Client: The target is a transglycosylase SLT domain-containing protein from Gammaproteobacteria: MNESQISAIATRCAAEHGIPLPILLGVIQVESGDSTWASRYEAHYRWTVNARTGRPLTLTATQARAGRAPDGFPAPDAGEVGYFSTADTEYVHQKTSWGAMQVIGAVAREHGFMHELPMLCDPQYGIDIGARHLARLHDRFGAQHGWAGALDAYNDGTARIERPVDYPHKVARTSPDAKALIFPKPDRAA

My starting minibinder, 88 residues long, is: SKVEKVAKEAHDKLMELAKENPDNPSLKEAAEKVLAQAEESKKTLDFSELKKIAQDLAAANSKMDFDIMEAVKTFMEKLDELEEEAAK

This is the structural model for those sequences.
Amino acid sequence: MNESQISAIATRCAAEHGIPLPILLGVIQVESGDSTWASRYEAHYRWTVNARTGRPLTLTATQARAGRAPDGFPAPDAGEVGYFSTADTEYVHQKTSWGAMQVIGAVAREHGFMHELPMLCDPQYGIDIGARHLARLHDRFGAQHGWAGALDAYNDGTARIERPVDYPHKVARTSPDAKALIFPKPDRAA
Amino acid sequence: SKVEKVAKEAHDKLMELAKENPDNPSLKEAAEKVLAQAEESKKTLDFSELKKIAQDLAAANSKMDFDIMEAVKTFMEKLDELEEEAAK
Repeated sequence: MNESQISAIATRCAAEHGIPLPILLGVIQVESGDSTWASRYEAHYRWTVNARTGRPLTLTATQARAGRAPDGFPAPDAGEVGYFSTADTEYVHQKTSWGAMQVIGAVAREHGFMHELPMLCDPQYGIDIGARHLARLHDRFGAQHGWAGALDAYNDGTARIERPVDYPHKVARTSPDAKALIFPKPDRAA
Repeated sequence: SKVEKVAKEAHDKLMELAKENPDNPSLKEAAEKVLAQAEESKKTLDFSELKKIAQDLAAANSKMDFDIMEAVKTFMEKLDELEEEAAK
């Protein structure tokens, strides 16, 4: 898929989810650039979801680094989702960042995405879910911390004010039209 | 001790969240379990049961409960640090 097709999808998803387009394009550029089929296994990621109940099924650090599902980690129910998988496949797929927005599979499950997780590499699904997640983070953190807080949470799970906010600056550098939205009325010294 | 400090910080944060979410009994229950378990974990330097309390709290809630999930993540990460230090 080329950049003009990705931009068209991002424009629609930005409008649908109430995200300023320059912010969404900046996230896509930082996360994947031109690669819609990007995948990255996150060996340390532990915030997985029970694929059958939708509830958190968090891992210890040892369980995350094991490289295989712990006992009792469910695969999706084949009768409900219409495909077969295994506990190990679901574990690995939930711990993988997928596609244009590098959506973690567990985050997609949290948003009710029950297709095969590699389908997040299709920008129609991946950008939609990533935008939905970013919008949800802005709803939670935006009143207090603006888009900078939402972007920090997209990168690391929460808006942490006490430390340098690296990710929002990366987005602003990659998407200059987003800068004033991320850092409203900033001193131009940065 | 570091174990007692980590357990107290987790307990206090969960009680703060419980006051903000009075219809959510899982928060106070987890806070009480953390304090009850801390003494044994301090003695044994085995943090499995404290981690299980955190895992059960997460399972009782939604990943969209961001403040609760942040408290779970912070507690589990600090337990990992204690476990790593104890292994040295």

Where does it sit?

Consultant: The binder's third and fourth helices and their connecting loop cover target loop residues including R46, W47 and R55 to T60, plus helical residues including E110, H111, R136, L137, R140 and F141. Every structure and outcome here is a model's prediction, untested by experiment.

Client: In binder helix 3, Q55 hydrogen-bonds to target Q63 and the T58 backbone, while A58 grazes target P56 and T58. Does Q55→S with A58→G improve affinity?

Consultant: No, predicted affinity is far poorer, and no reliable pose emerges. Serine may be too short for those bonds, and glycine may loosen the helix.

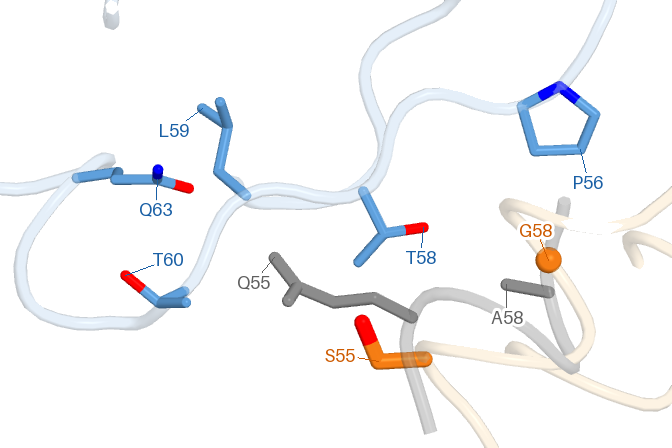
Q55→S and A58→G near target P56, T58 and Q63, with old side chains gray, new ones orange and target residues blue. Dashes in these pictures mark polar contacts in a single prediction; the description keeps to bonds found in a majority of the models.

Client: Binder loop residue M64 rests against target E110 and R136. Is M64→V favourable together with A58→P, at that lightly touching alanine?

Consultant: Strongly unfavourable in the prediction, with no dependable placement. Proline probably disrupts helix 3, though valine's shorter reach could also matter.

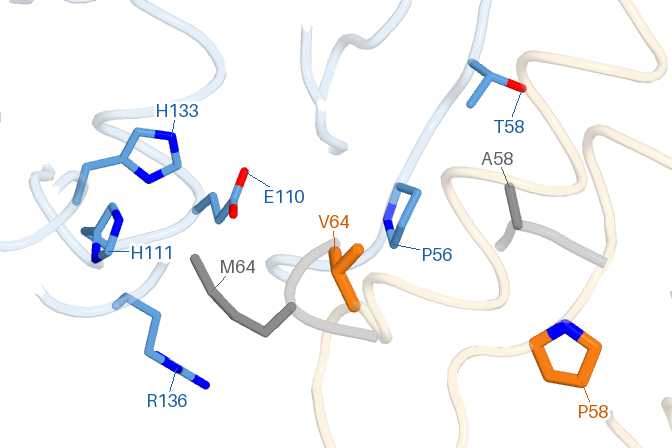
M64→V and A58→P overlaid on the earlier pose, near target P56, E110 and R136.

Client: Binder loop residue K63 salt-bridges target E110, touches P56, and hydrogen-bonds to Y45 and the W47 backbone. In helix 4, M76 meets target T60 and E77 brushes W47. Do K63→R, M76→E and E77→L damage binding?

Consultant: They do; modelled binding suffers badly and the pose is uncertain. Arginine preserves the charge, but we cannot tell which substitution is responsible.

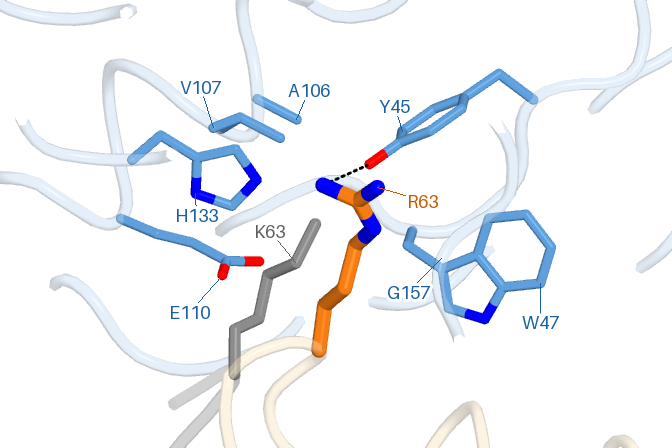
K63→R near target Y45, W47 and E110.

Client: Would ordering K63→L alone, replacing that same polar network, give me a better binder?

Consultant: Yes, a better one by prediction, and it becomes the current lead. Leucine lies against target W47, V49, P56 and E110. Binder S62 gains a hydrogen bond to E110 and M64 reaches H133, although contacts with target T60 and Q63 are lost. This partly nonpolar patch apparently doesn't need a buried charge.

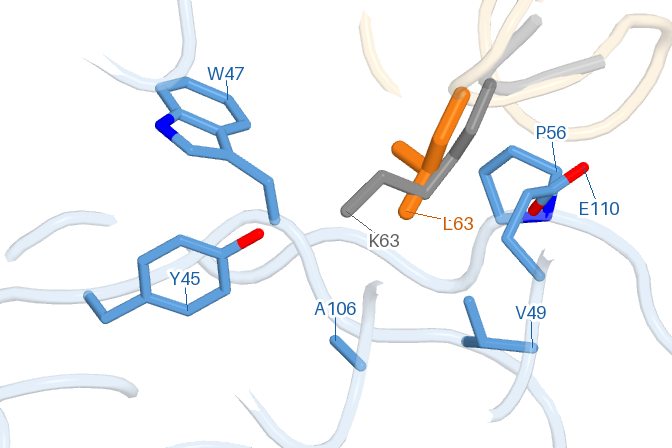
K63→L among target W47, V49, P56 and E110.

Client: In binder helix 4, D67 pairs with target R140, and E70 with R160. Does D67→Y with E70→W raise affinity?

Consultant: No, computed affinity falls steeply. Tyrosine contacts target R140 and F141, and tryptophan T158, but that packing seems a poor exchange for the salt bridges.

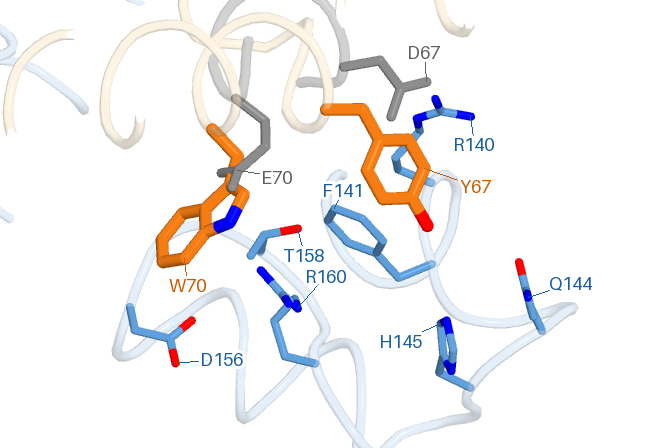
D67→Y and E70→W near target R140, F141, T158 and R160.

Client: Binder Q55 bonds to the target's T58 backbone, L63 occupies the W47 patch, and E77 pairs with target R160. Are Q55→M, L63→Q and E77→D favourable?

Consultant: The prediction is very unfavourable. Methionine touches target T58 and T60 without the bond, glutamine keeps only P56 and E110, and aspartate loses the salt bridge. Any of these losses could contribute.

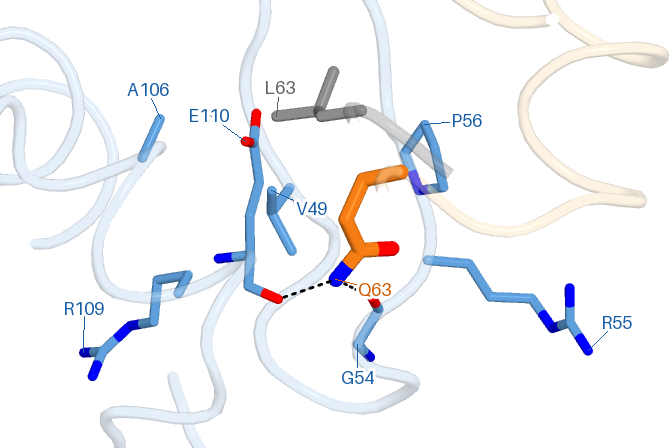
L63→Q near target V49, P56 and E110.

Client: Does Q55→M hurt alongside L57→F and D67→K? Binder L57, in helix 3, has no lasting target contact; Q55 and D67 bond to target T58 and R140, respectively.

Consultant: It does; the variant is predicted to bind far worse, without a trustworthy pose. Lysine facing target R140 is a plausible cause, but it isn't isolated.

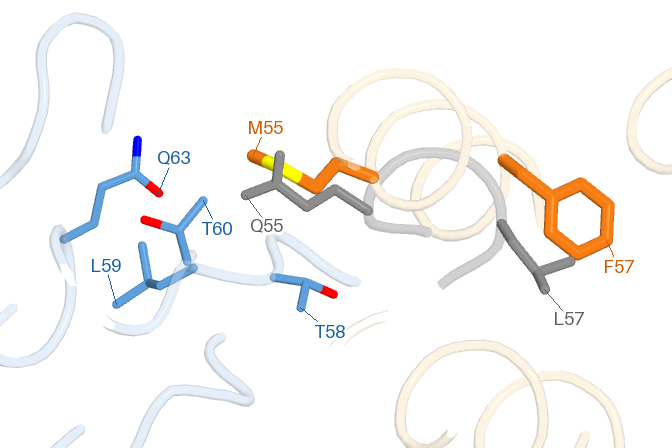
Q55→M and L57→F, with target T58, L59, T60 and Q63.

Client: Binder K51, in helix 3, just reaches target T60, while M64 lies against target E110, H111, H133 and R136. Should I order K51→Q with M64→F?

Consultant: Yes, expect a better binder; both enter the current lead. Glutamine settles against target T60, and binder Q55 regains its bond to target Q63. Phenylalanine keeps methionine's neighbours, perhaps filling the space more snugly, though the credit can't be divided.

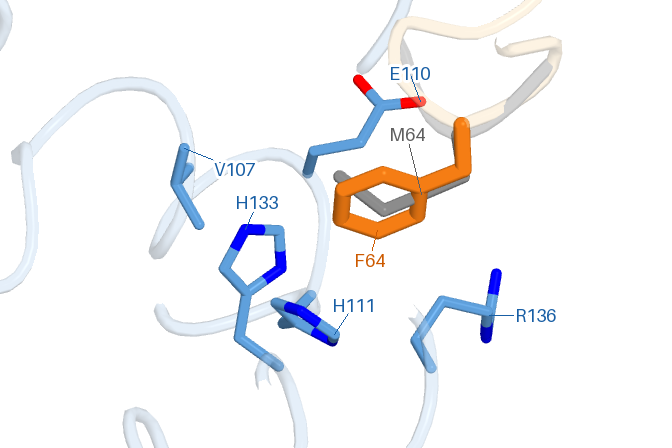
M64→F among target E110, H111, H133 and R136.

Client: Binder F64 now holds that spot, and K73, in helix 4, leans on target W47. Does F64→R with K73→Y increase affinity?

Consultant: No, predicted affinity is poorer. Tyrosine still meets W47, but arginine sits near the target's positive R136, and binder S62 and L63 lose hydrogen bonds to E110. Repulsion is a likely contributor.

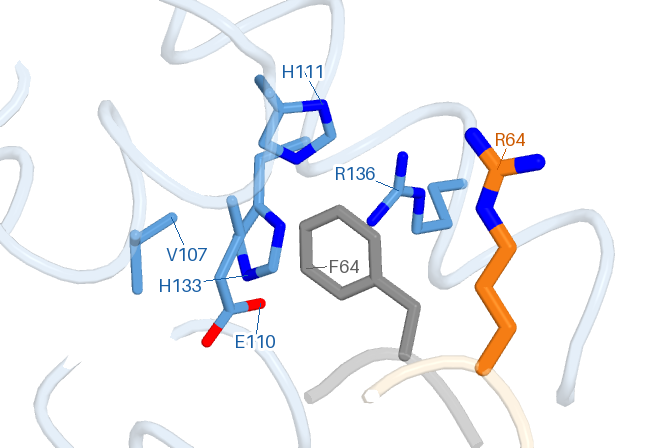
F64→R near target E110, H111 and R136.

Client: Binder A60, in helix 3, bonds through its backbone to target R55. L63 covers the W47 patch, and F66, in helix 4, meets target R136, L137, R140 and F141. Are A60→L, L63→V and F66→L favourable?

Consultant: Markedly unfavourable in the model. L60 only skims target R55, V63 makes no stable contact, and L66 retains just R140. Grip seems to weaken in several places together.

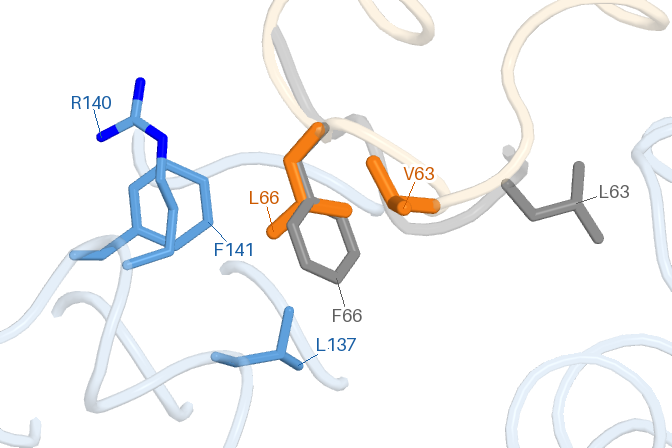
L63→V and F66→L, with the old binder overlaid on the new pose and target L137, R140 and F141 drawn.

Client: Binder Q55 bonds to target T58 and Q63, and A59, also in helix 3, brushes target R55 and P56. Does Q55→E with A59→I damage binding?

Consultant: It does, severely, by prediction, and no convincing pose remains. Glutamate lacks glutamine's side-chain hydrogen-bond donor, and isoleucine may crowd the target loop.

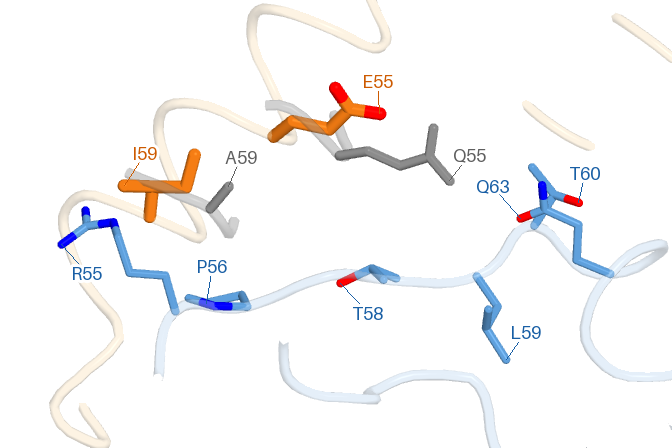
Q55→E and A59→I near target R55, P56, T58 and Q63.

Client: Binder A58 grazes target P56 and T58, and F66 sits by target L137 and F141. Would A58→Q with F66→Y buy me a better binder?

Consultant: No, a roughly equivalent one is predicted, so the current lead stays. Glutamine reaches target W47, P56 and T58, while tyrosine keeps L137, R140 and F141 but not R136. Gains and losses may cancel.

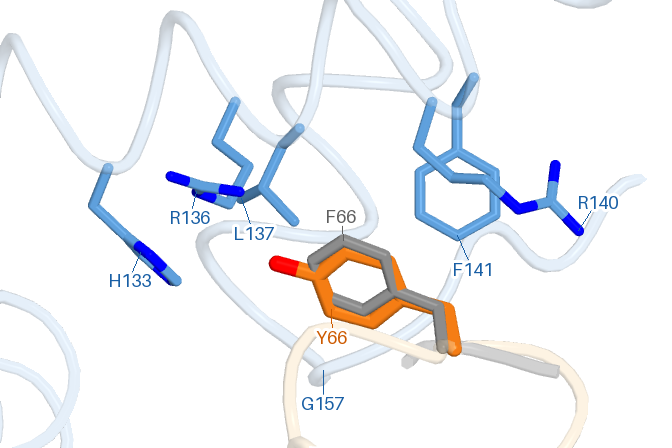
F66→Y near target R136, L137, R140 and F141.

Client: Binder loop residue S62 hydrogen-bonds to target E110. Does S62→D give better affinity?

Consultant: No, far poorer computed affinity, and the binder has no clear placement. This lone substitution probably replaces a hydrogen bond with repulsion between acids.

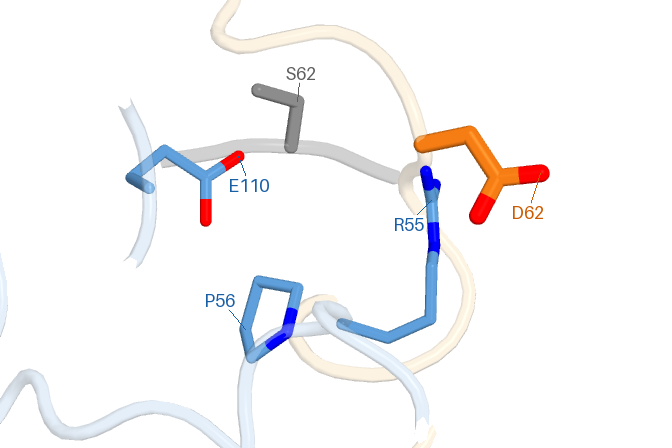
S62→D overlaid on the earlier pose, near target R55, P56 and E110.

Client: Binder F66 lies in the target's L137 and F141 patch, and E70 salt-bridges target R160. Is F66→V with E70→R favourable?

Consultant: It is predicted to be highly unfavourable. Valine scarcely reaches target R140, and the new arginine approaches that same positive residue. Lost packing and repulsion could both contribute.

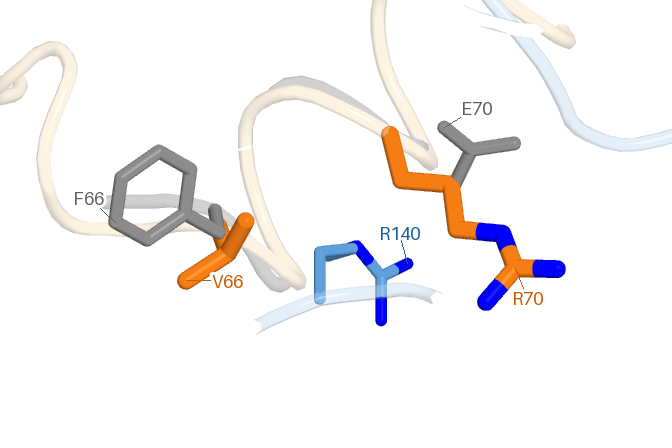
F66→V and E70→R near target R140, with the old binder overlaid on the new pose.

Client: Binder H11, in helix 1, has no persistent target contact. L63 touches target W47, V49, P56 and E110, and F66 touches R136, L137, R140 and F141. Do H11→Y, L63→A and F66→Y harm binding?

Consultant: They don't; predicted binding improves, and this variant becomes the current lead. Y11 stays off the interface, A63 touches only target E110, and Y66 keeps phenylalanine's partners. Binder M69 and M76 pick up target P56 and T58, while S62 loses its bond to E110 and F64 loses H133. The contacts don't really explain the gain.

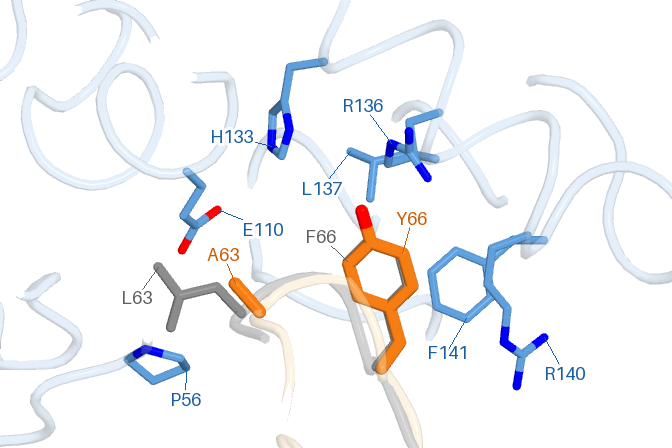
F66→Y and L63→A near target P56, E110, R136 and F141.

Client: Which design is best overall?

Consultant: That one. It carries H11→Y, K51→Q, K63→A, M64→F and F66→Y, and is predicted to bind far better than the start, with a confidently modelled interface: SKVEKVAKEAYDKLMELAKENPDNPSLKEAAEKVLAQAEESKKTLDFSELQKIAQDLAAANSAFDYDIMEAVKTFMEKLDELEEEAAK

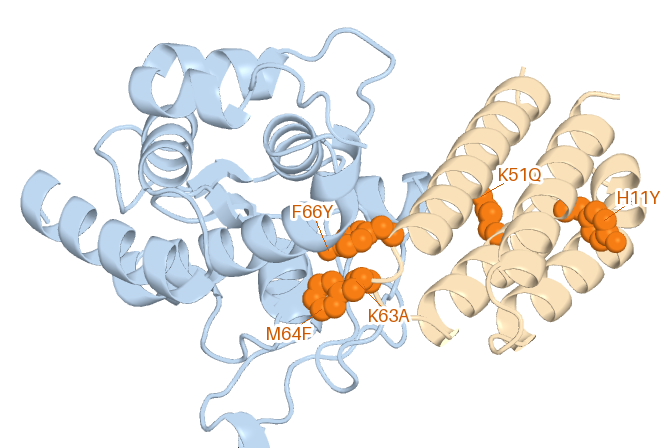
The final complex, with the target pale blue, the binder pale orange and side chains differing from the start as orange spheres.

Client: What does this target want from a binder?

Consultant: The predictions favor aromatics at binder 64, against target E110, H111 and R136, and at binder 66, against target L137, R140 and F141. Binder 63 can be leucine or alanine, though nonpolar character alone guarantees nothing, as the valine variant shows.

They also favor keeping binder Q55 for hydrogen bonds to target T58 and Q63, and acids at binder 67 and 70, near target R140 and R160. In the best design, binder D80 pairs with target R46, while Q51, M69, K73 and M76 cover target W47 and the P56 to T60 stretch.

Avoid aspartate at binder 62. Positive charges at binder 64, 67 or 70, smaller aliphatic residues at 66, and glycine or proline at 58 also look risky, although that evidence comes only from combined substitutions.